Side-chain swaps in a nanobody against a YopX domain protein

The target is a YopX protein domain-containing protein from Bacteroidales, and the sequence here may be just one domain of it. The site consists mainly of beta strands, together with neighbouring loops.

Target sequence: MANPQEASVKDFDLKKEICFDSIIIKLYDVPTKCKCNRNIVGENEKGELIWQIRDVNPSLDSPFTDIVYVDHEKIIAHNWLGADYYINIRTGIMQIVNRDSRLW

Starting nanobody: QLQLVESGGGLVQAGGSLRLSCTASGRILLMGWFRQGPGKEREFVASILSSSGNTYYADSVKGRFTISRDNAKNTLYLQMNSLKSEDTAVYYCAKLNLIITRGSGLTYVSADVWGKGTRVTVSS

Predicted starting complex, target first:
């Protein structure tokens, strides 16, 4: 019997949503028995997928646990292991947060 | 330029009902109602997401007020039932540019385009 496929993020419970202008960003709650590091999506106003967050470290079980609005360009995504990433609202492109700048 | 025009305000006795309307000059994804009572800051009342139809209400109006919209007419409604004197306020229709939710609850909202407001006075 084939291994179970990774569950679609839309099968998970919606944890948090940020709606800015025409973009809807959704954070899904990944169950403890599932591995999915791609649990943030961006949708247009019609509910069509625009982007899904990249799995930057597939060897780790590190789903995102929070998203925080920053400004018209970006959000911060916080993962289970305590890392923060800037996520571009319109493209979903990730950048690691510079901790020295934030701790000042 | 997006424009929002409210109507339906007036004088009503406590326990009565009013229906407010807001017509938008264009299509809006996120719309809502705010109000400002005498000597108070403007406060959130209700919001609706056009694509999903999801609604959110301030605790003070839950069960008494119903927000709805007619997308064909670009019109937002607020049905206000069981009105109380503390509901006396100027009611504003607004385009929302940011909504943040956690689970089914609204945790933050902001608006960037406002109507002129419509006055509701609830007498005892």
């Amino acid at each position: 019997m084939a291994n179970p496929q990774e569950a679609s993020v839309k099968d998970f419970d919606l944890k948090k949503e940020i709606c800015f202008d025409s973009i809807i960003i959704k954070l899904y709650d990944v169950p403890t028995k599932c591995k999915c590091n791609r649990n943030i999506v961006g949708e247009n106003e019609k509910g069509e997928l625009i982007w899904q967050i990249r799995d930057v470290n597939p060897s780790l079980d590190s789903p995102f646990t929070d998203i925080v609005y920053v400004d018209h360009e970006k959000i911060i995504a916080h993962n289970w292991l305590g890392a923060d990433y800037y996520i571009n609202i319109r493209t979903g492109i990730m950048q690691i947060v510079n901790r020295d700048s934030r701790l000042w | 330029q997006l424009q929002l025009v409210e109507s339906g305000g007036g004088l009503v006795q406590a326990g009565g009902s009013l229906r407010l309307s807001c017509t938008a000059s264009g299509r809006i994804l996120l719309m809502g109602w705010f109000r400002q009572g005498p000597g108070k800051e403007r406060e959130f009342v209700a919001s609706i997401l056009s694509s999903s139809g999801n609604t959110y209400y301030a605790d003070s109006v839950k069960g008494r007020f119903t927000i709805s919209r007619d997308n064909a007419k670009n019109t937002l409604y607020l049905q206000m039932n069981s009105l109380k004197s503390e509901d006396t306020a100027v009611y504003y229709c607004a385009k929302l540019n940011l909504i943040i939710t956690r689970g089914s609850g609204l945790t933050y909202v902001s608006a960037d385009v406002w109507g002129k407001g419509t006055r509701v006075t609830v007498s005892s």

Residues are numbered sequentially along each chain, not by an antibody scheme. All structures and binding effects described here are inferred by computation, not observed in experiments.

The nanobody's third binding loop, CDR3, runs alongside target residues Lys15 to Asp21 and pairs with them through backbone hydrogen bonds. CDR1 and CDR2 reach the target loop bearing Glu45. Each candidate is made from the running best, initially the starting nanobody, and compared with it. Swaps are always in the binder.

If we introduced glycine in place of Asn97 and arginine in place of Ile100, should we expect the binder to improve? No, expect a decline. In CDR3, Asn97 shares a backbone hydrogen bond with target Asp21, and Ile100 rests against target Ile18. The candidate cannot be placed reliably on the target, so its contacts are unknown, and this comparison cannot separate the swaps. Neither is kept.

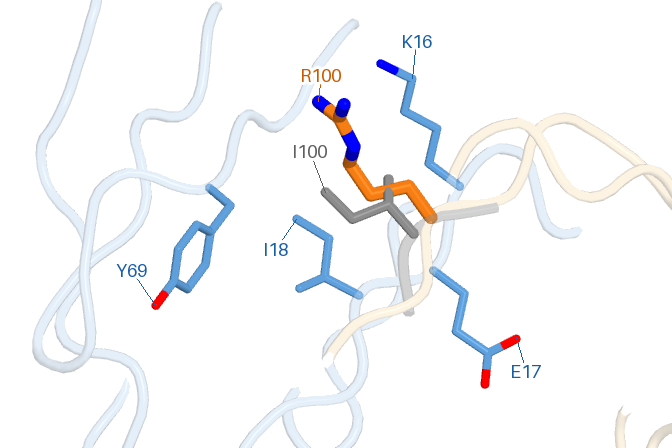
Arginine (orange) in place of Ile100 (gray), with target Lys16, Glu17, Ile18 and Tyr69 in blue. Only one of the repeated predictions is pictured each time, with dashes for its possible hydrogen bonds; the text goes by what most predictions agree on, which may be fewer bonds.

Is asparagine in place of Thr101 an upgrade? No, it is a predicted downgrade. Thr101 pairs its backbone with that of target Glu17, whereas asparagine leaves the binding arrangement uncertain. Threonine branches at its beta carbon, a shape that favors an extended strand, so asparagine may support the pairing less well. Threonine stays.

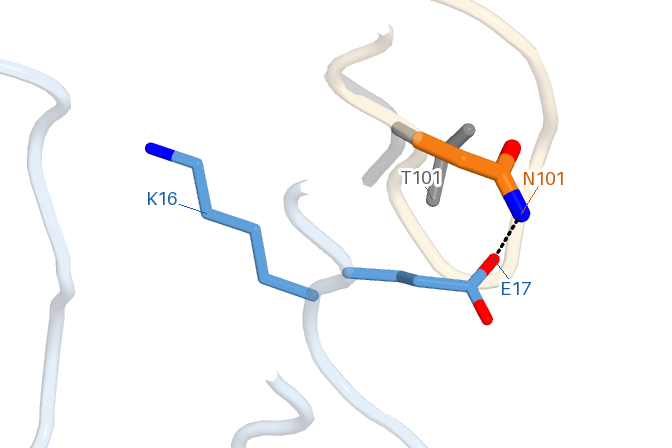
Asparagine in place of Thr101, with target Lys16 and Glu17.

Does valine in place of Leu30 disrupt the binder's association with the target? No, predicted association is about the same. Leu30, in CDR1, lies against target Cys19, while the shorter valine makes no consistent contact. A salt bridge appears between binder Arg27 and target Glu45 and may compensate. The running best is unchanged.

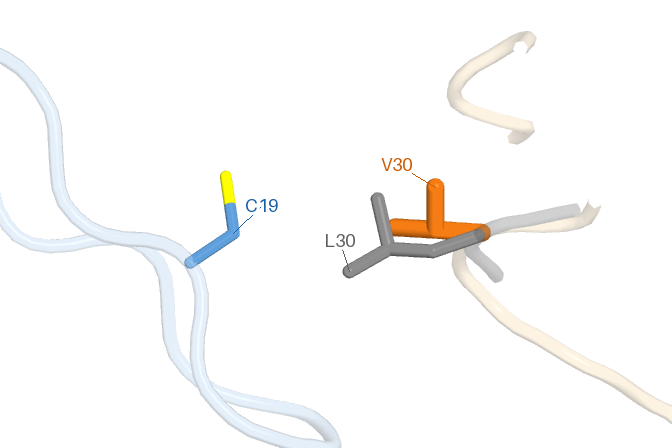
Valine in place of Leu30, with target Cys19.

I hope you don't mind my asking, but does tyrosine in place of Thr101 reduce how well the binder holds onto the target? Yes, the predicted hold is reduced. Threonine's backbone bond to target Glu17 gives way to a complex too uncertain to interpret. Tyrosine is generally comfortable in strands, but like asparagine it lacks a beta branch, suggesting that this compact shape matters here. The swap is dropped.

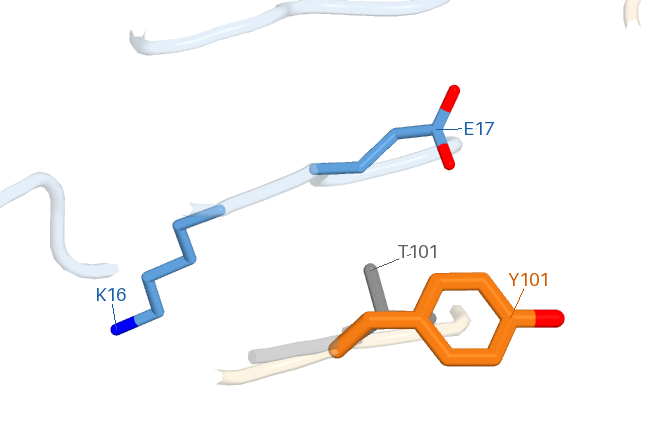
Tyrosine in place of Thr101, with target Lys16 and Glu17.

If we introduced only arginine in place of Ile100, should we expect improvement? No, expect a decline. Isoleucine gives target Ile18 a hydrophobic partner, and with arginine no dependable binding geometry emerges. A long, charged side chain probably suits that surface poorly. This swap is thus unfavorable even without glycine at binder position 97, and Ile100 stays.

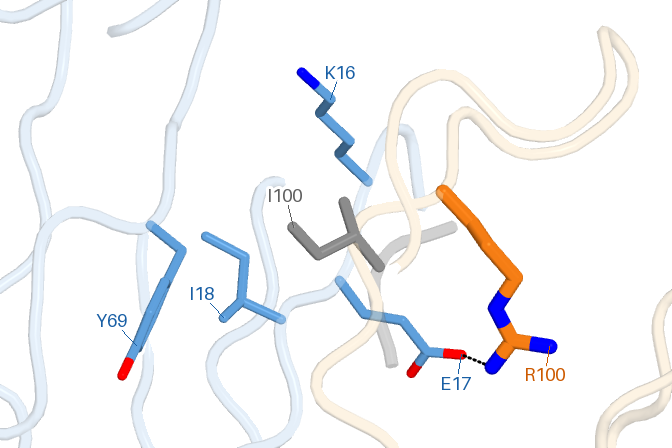
Arginine in place of Ile100, with target Lys16, Glu17, Ile18 and Tyr69.

Is lysine in place of Ile100 an upgrade? No, it is a computed downgrade. The binder's placement is again unresolved, so lysine's contacts cannot be read. Both positive replacements fare poorly, which supports the inference that target Ile18 prefers a nonpolar neighbour. The starting nanobody remains the running best.

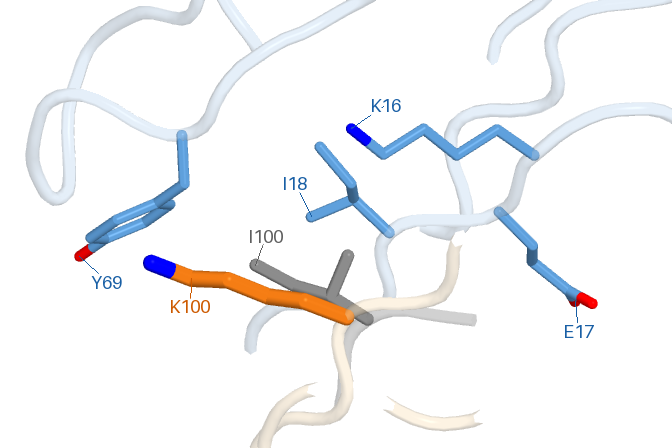
Lysine in place of Ile100, with target Lys16, Glu17, Ile18 and Tyr69.

Does glutamate in place of Arg102 disrupt association? No, association is predicted to be promoted. Arg102, in CDR3, forms a salt bridge with target Asp66 but brings its positive charge close to target Lys16. Glutamate reverses the trade, lying against Lys16 and forming a salt bridge with it while approaching the negative Asp66. Relief of the repulsion with Lys16 plausibly outweighs the cost. This candidate becomes the running best.

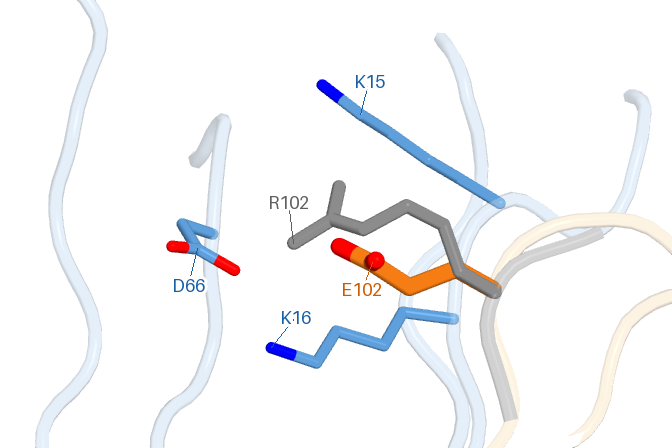
Glutamate in place of Arg102, with target Lys15, Lys16 and Asp66.

Does tyrosine in place of Leu98 reduce how well the binder holds on? No, the modelled hold is essentially unaffected. Either side chain sits against target Phe20 and Tyr69, so this aromatic patch seems to accept both. Elsewhere, binder Thr101 gains a hydrogen bond to target Glu17, binder Asn97 loses its backbone bond to target Asp21, and binder Leu29 shifts from target Ser22 to Asp21. These changes may roughly cancel, and Leu98 stays.

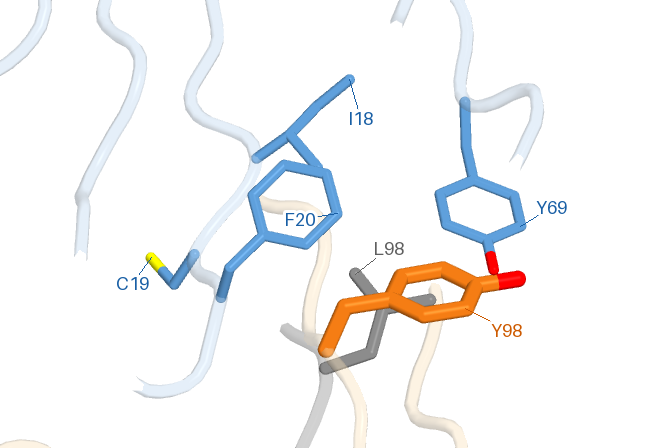
Tyrosine in place of Leu98, with target Ile18, Cys19, Phe20 and Tyr69.

If we introduced tyrosine in place of Gly103, should we expect the binder to improve? Yes, improvement is expected. Glycine, at the end of the paired stretch, offers target Lys15 only a backbone hydrogen bond. Tyrosine keeps that bond and also settles against Lys15. An aromatic ring suits lysine's long hydrocarbon stem, which may explain the gain. Tyr103 is carried forward.

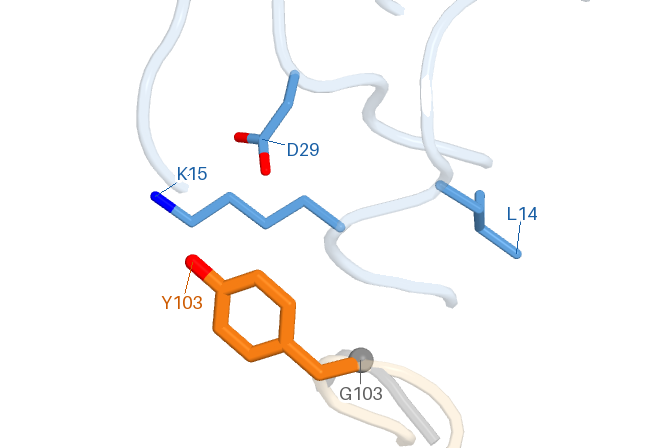
Tyrosine in place of Gly103, with target Leu14, Lys15 and Asp29.

Is valine in place of Leu30, together with isoleucine in place of Thr101, an upgrade? Yes, a predicted upgrade. Leu30 by now only grazes target Cys19 and Asp21, and valine just brushes Cys19. Ile101 keeps the backbone bond to target Glu17 and adds close contact with that residue. Binder Ile99 also closes against target Cys19, although binder Glu102 loses its salt bridge to target Lys16 and binder Asp112 nears the similarly charged target Asp21.

Valine alone made little difference in an earlier background, so isoleucine is the likelier contributor, perhaps because it retains threonine's beta branch while adding nonpolar surface. Both swaps join the running best.

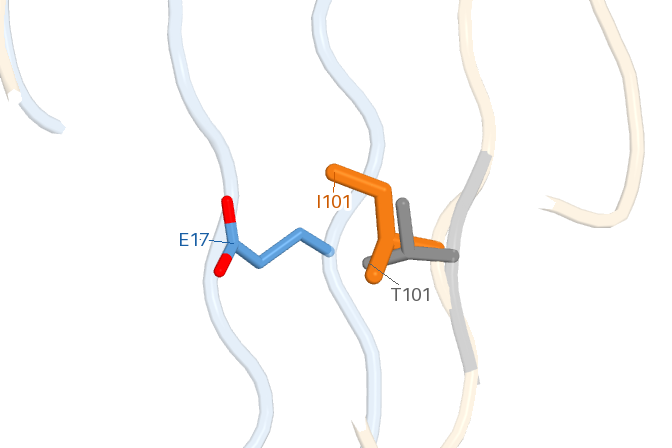
Isoleucine in place of Thr101, with target Glu17.

Does tyrosine in place of Leu29 disrupt association? Yes, the computed association is weaker. Leu29, in CDR1, nestles among target Ser22, Ile24 and Glu45. Tyrosine keeps the polar neighbours but loses Ile24, and binder Ile99 loses its close fit with target Cys19. The rigid ring may be unable to reach the hydrophobic spot that leucine finds. Leucine is retained.

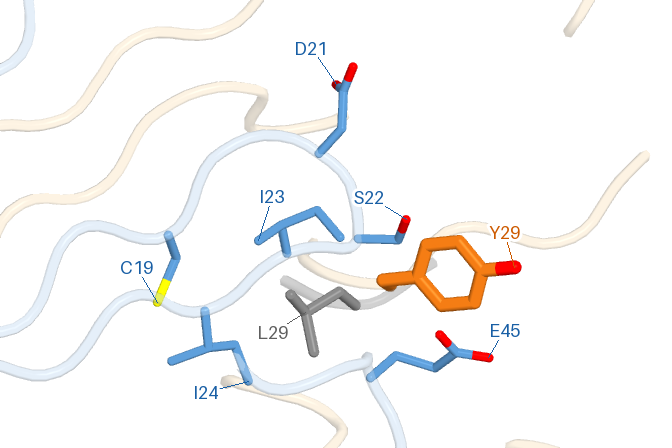
Tyrosine in place of Leu29, with target residues including Ser22, Ile24 and Glu45.

May I ask whether alanine in place of Leu29, with arginine in place of Ile101, reduces the binder's hold? Yes, the predicted hold is greatly reduced. Alanine reaches target Ser22 but no longer Ile24 or Glu45. Arginine preserves the backbone bond to target Glu17 without isoleucine's packing. Binder Glu102 regains its salt bridge to target Lys16, while binder Ile99 eases away from target Cys19. Lost packing in both loops probably accounts for the fall, but neither swap can be assigned its share. Both are discarded.

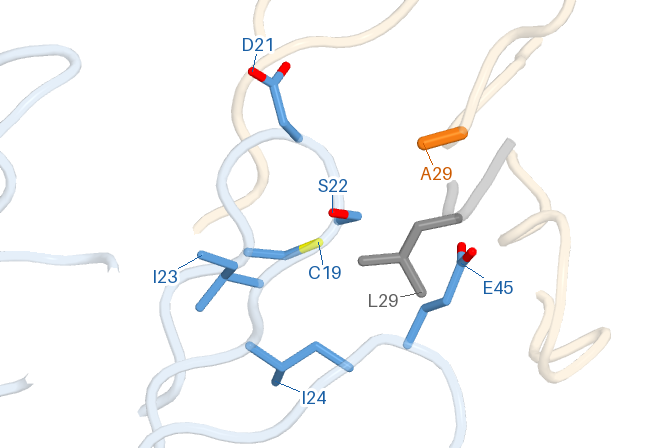
Alanine in place of Leu29, with target residues including Ser22, Ile24 and Glu45.

If we introduced arginine in place of Asn97, should we expect improvement? No, expect a decline. Arginine keeps the backbone bond to target Asp21, adds a salt bridge to it, and leans against target Phe20. These contacts look favorable and do not explain the result. Asn97 stays.

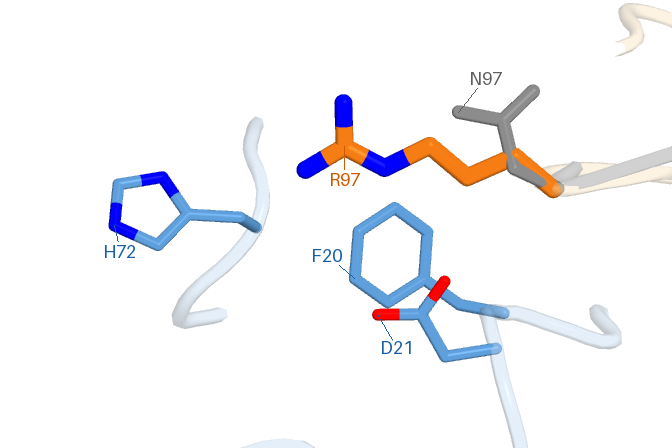
Arginine in place of Asn97, with target Phe20, Asp21 and His72.

Is isoleucine in place of Asp112 an upgrade? No, it is a modelled downgrade. Asp112, near the end of CDR3, sits close to the negative target Asp21, and isoleucine removes that apparent repulsion without making a lasting contact. The interface offers no explanation, though aspartate might help shape the binder's own loop. The swap is not kept.

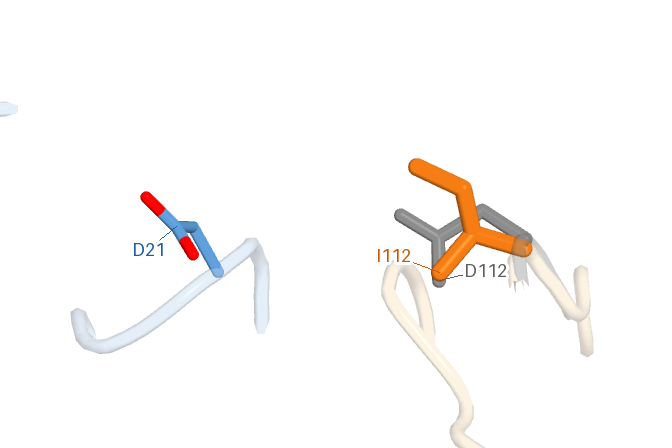
Isoleucine in place of Asp112, with target Asp21.

Does isoleucine in place of Leu49 disrupt association? No, stronger association is predicted. Leu49, in CDR2, makes only glancing contact with target Glu17 and Cys19, and isoleucine makes similarly light contact with target Cys19 and Ile24. The more hydrophobic surroundings may suit it, but such faint contacts give no firm explanation. Ile49 enters the running best.

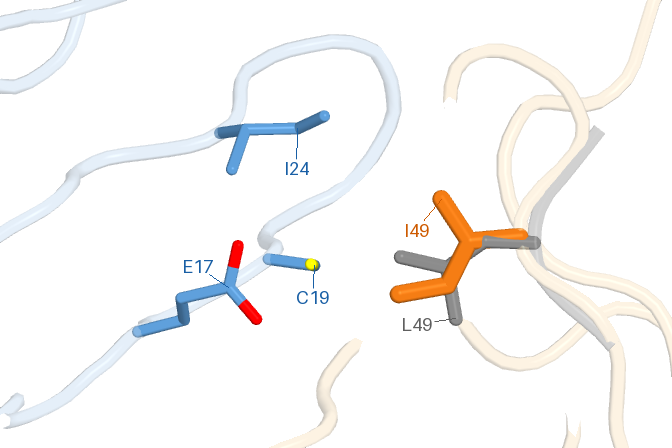
Isoleucine in place of Leu49, with target Glu17, Cys19 and Ile24.

Does asparagine in place of Glu102 loosen the binder's hold? No, the expected hold is about the same. Glutamate rests against target Lys16, whereas asparagine only skims target Lys15, and binder Tyr103 loses its backbone bond to Lys15. That a neutral residue does as well suggests the earlier gain came mostly from removing arginine. The running best keeps Glu102.

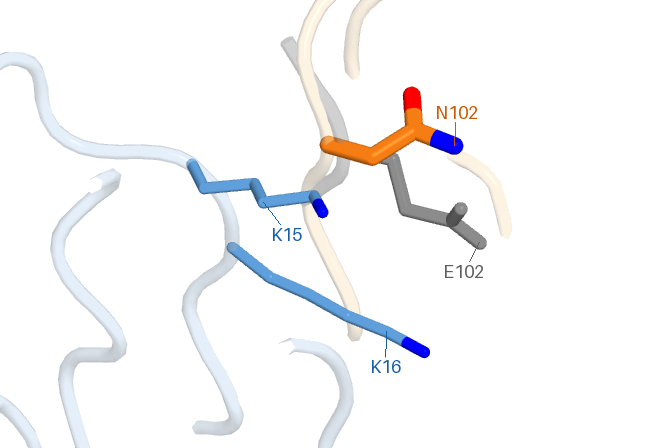
Asparagine in place of Glu102, with target Lys15 and Lys16.

If we introduced asparagine in place of Leu29, should we expect the binder to improve? No, expect a decline. Leucine now contacts target Asp21, Ser22, Ile24 and Glu45, of which asparagine keeps only Glu45. Binder Ser51 also comes to rest against that glutamate. Asparagine resembles leucine in outline but is polar, so hydrophobic character probably matters here along with size. Leu29 stays.

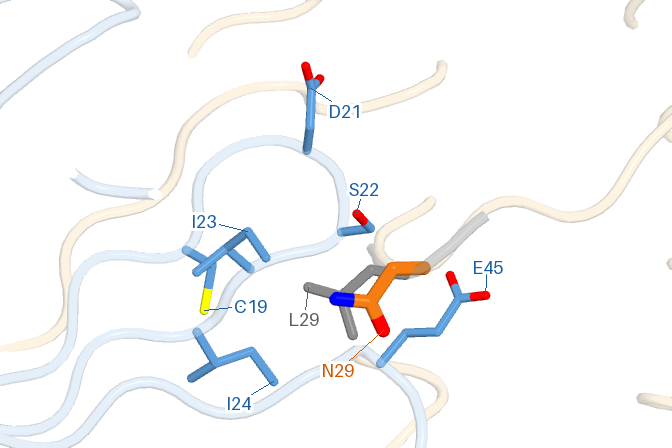
Asparagine in place of Leu29, with target residues including Asp21, Ser22, Ile24 and Glu45.

Is tryptophan in place of Ile99 an upgrade? No, it is a large predicted downgrade. Both residues share a backbone bond with target Cys19 and press against it, so the contacts leave the drop unexplained. The bulky ring may crowd the middle of the paired stretch. Isoleucine is retained.

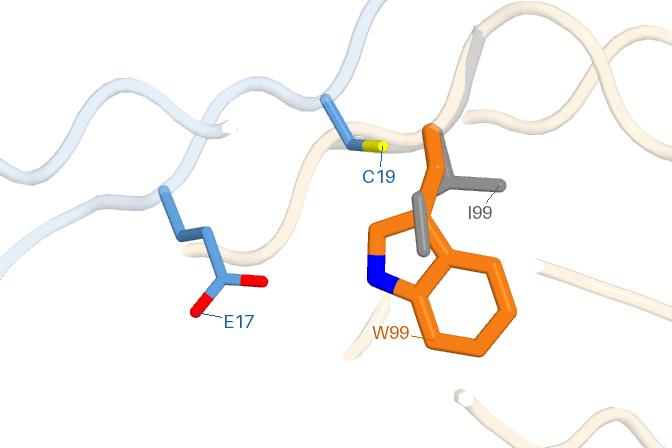
Tryptophan in place of Ile99, with target Glu17 and Cys19.

The best design overall carries Val30, Ile49, Ile101, Glu102 and Tyr103. It is predicted to bind far better than the starting nanobody, and its interface is modelled with confidence.

Final nanobody: QLQLVESGGGLVQAGGSLRLSCTASGRILVMGWFRQGPGKEREFVASIISSSGNTYYADSVKGRFTISRDNAKNTLYLQMNSLKSEDTAVYYCAKLNLIIIEYSGLTYVSADVWGKGTRVTVSS

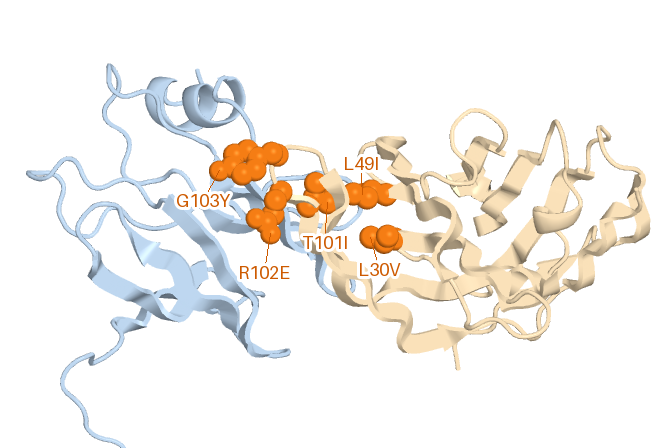
The whole final complex, with the target pale blue, the binder pale orange and side chains that differ from the start as orange spheres.

Against this target, the predictions favor a CDR3 that pairs like a strand, with binder positions 97, 99, 101 and 103 bonding to the backbones of target Asp21, Cys19, Glu17 and Lys15. Along the binder they favor asparagine over arginine at 97, isoleucine far over tryptophan at 99, a beta-branched residue at 101, probably best as isoleucine, and tyrosine over glycine at 103. Between these, position 98 accepts leucine or tyrosine against target Phe20 and Tyr69, position 100 prefers isoleucine against target Ile18, and position 102 accepts glutamate or neutral asparagine.

Beyond that stretch, they favor binder Leu29, which reaches target Ile24, and isoleucine over leucine at binder position 49, while position 30 tolerates leucine or valine. Binder Lys95 forms a salt bridge with target Asp21, though its importance is untested, and binder Asp112 is preferred to isoleucine despite its charge. The binder features they weigh against are positive charge at 97, 100 or 102, asparagine or tyrosine at 29 or 101, and especially the bulk of tryptophan at 99.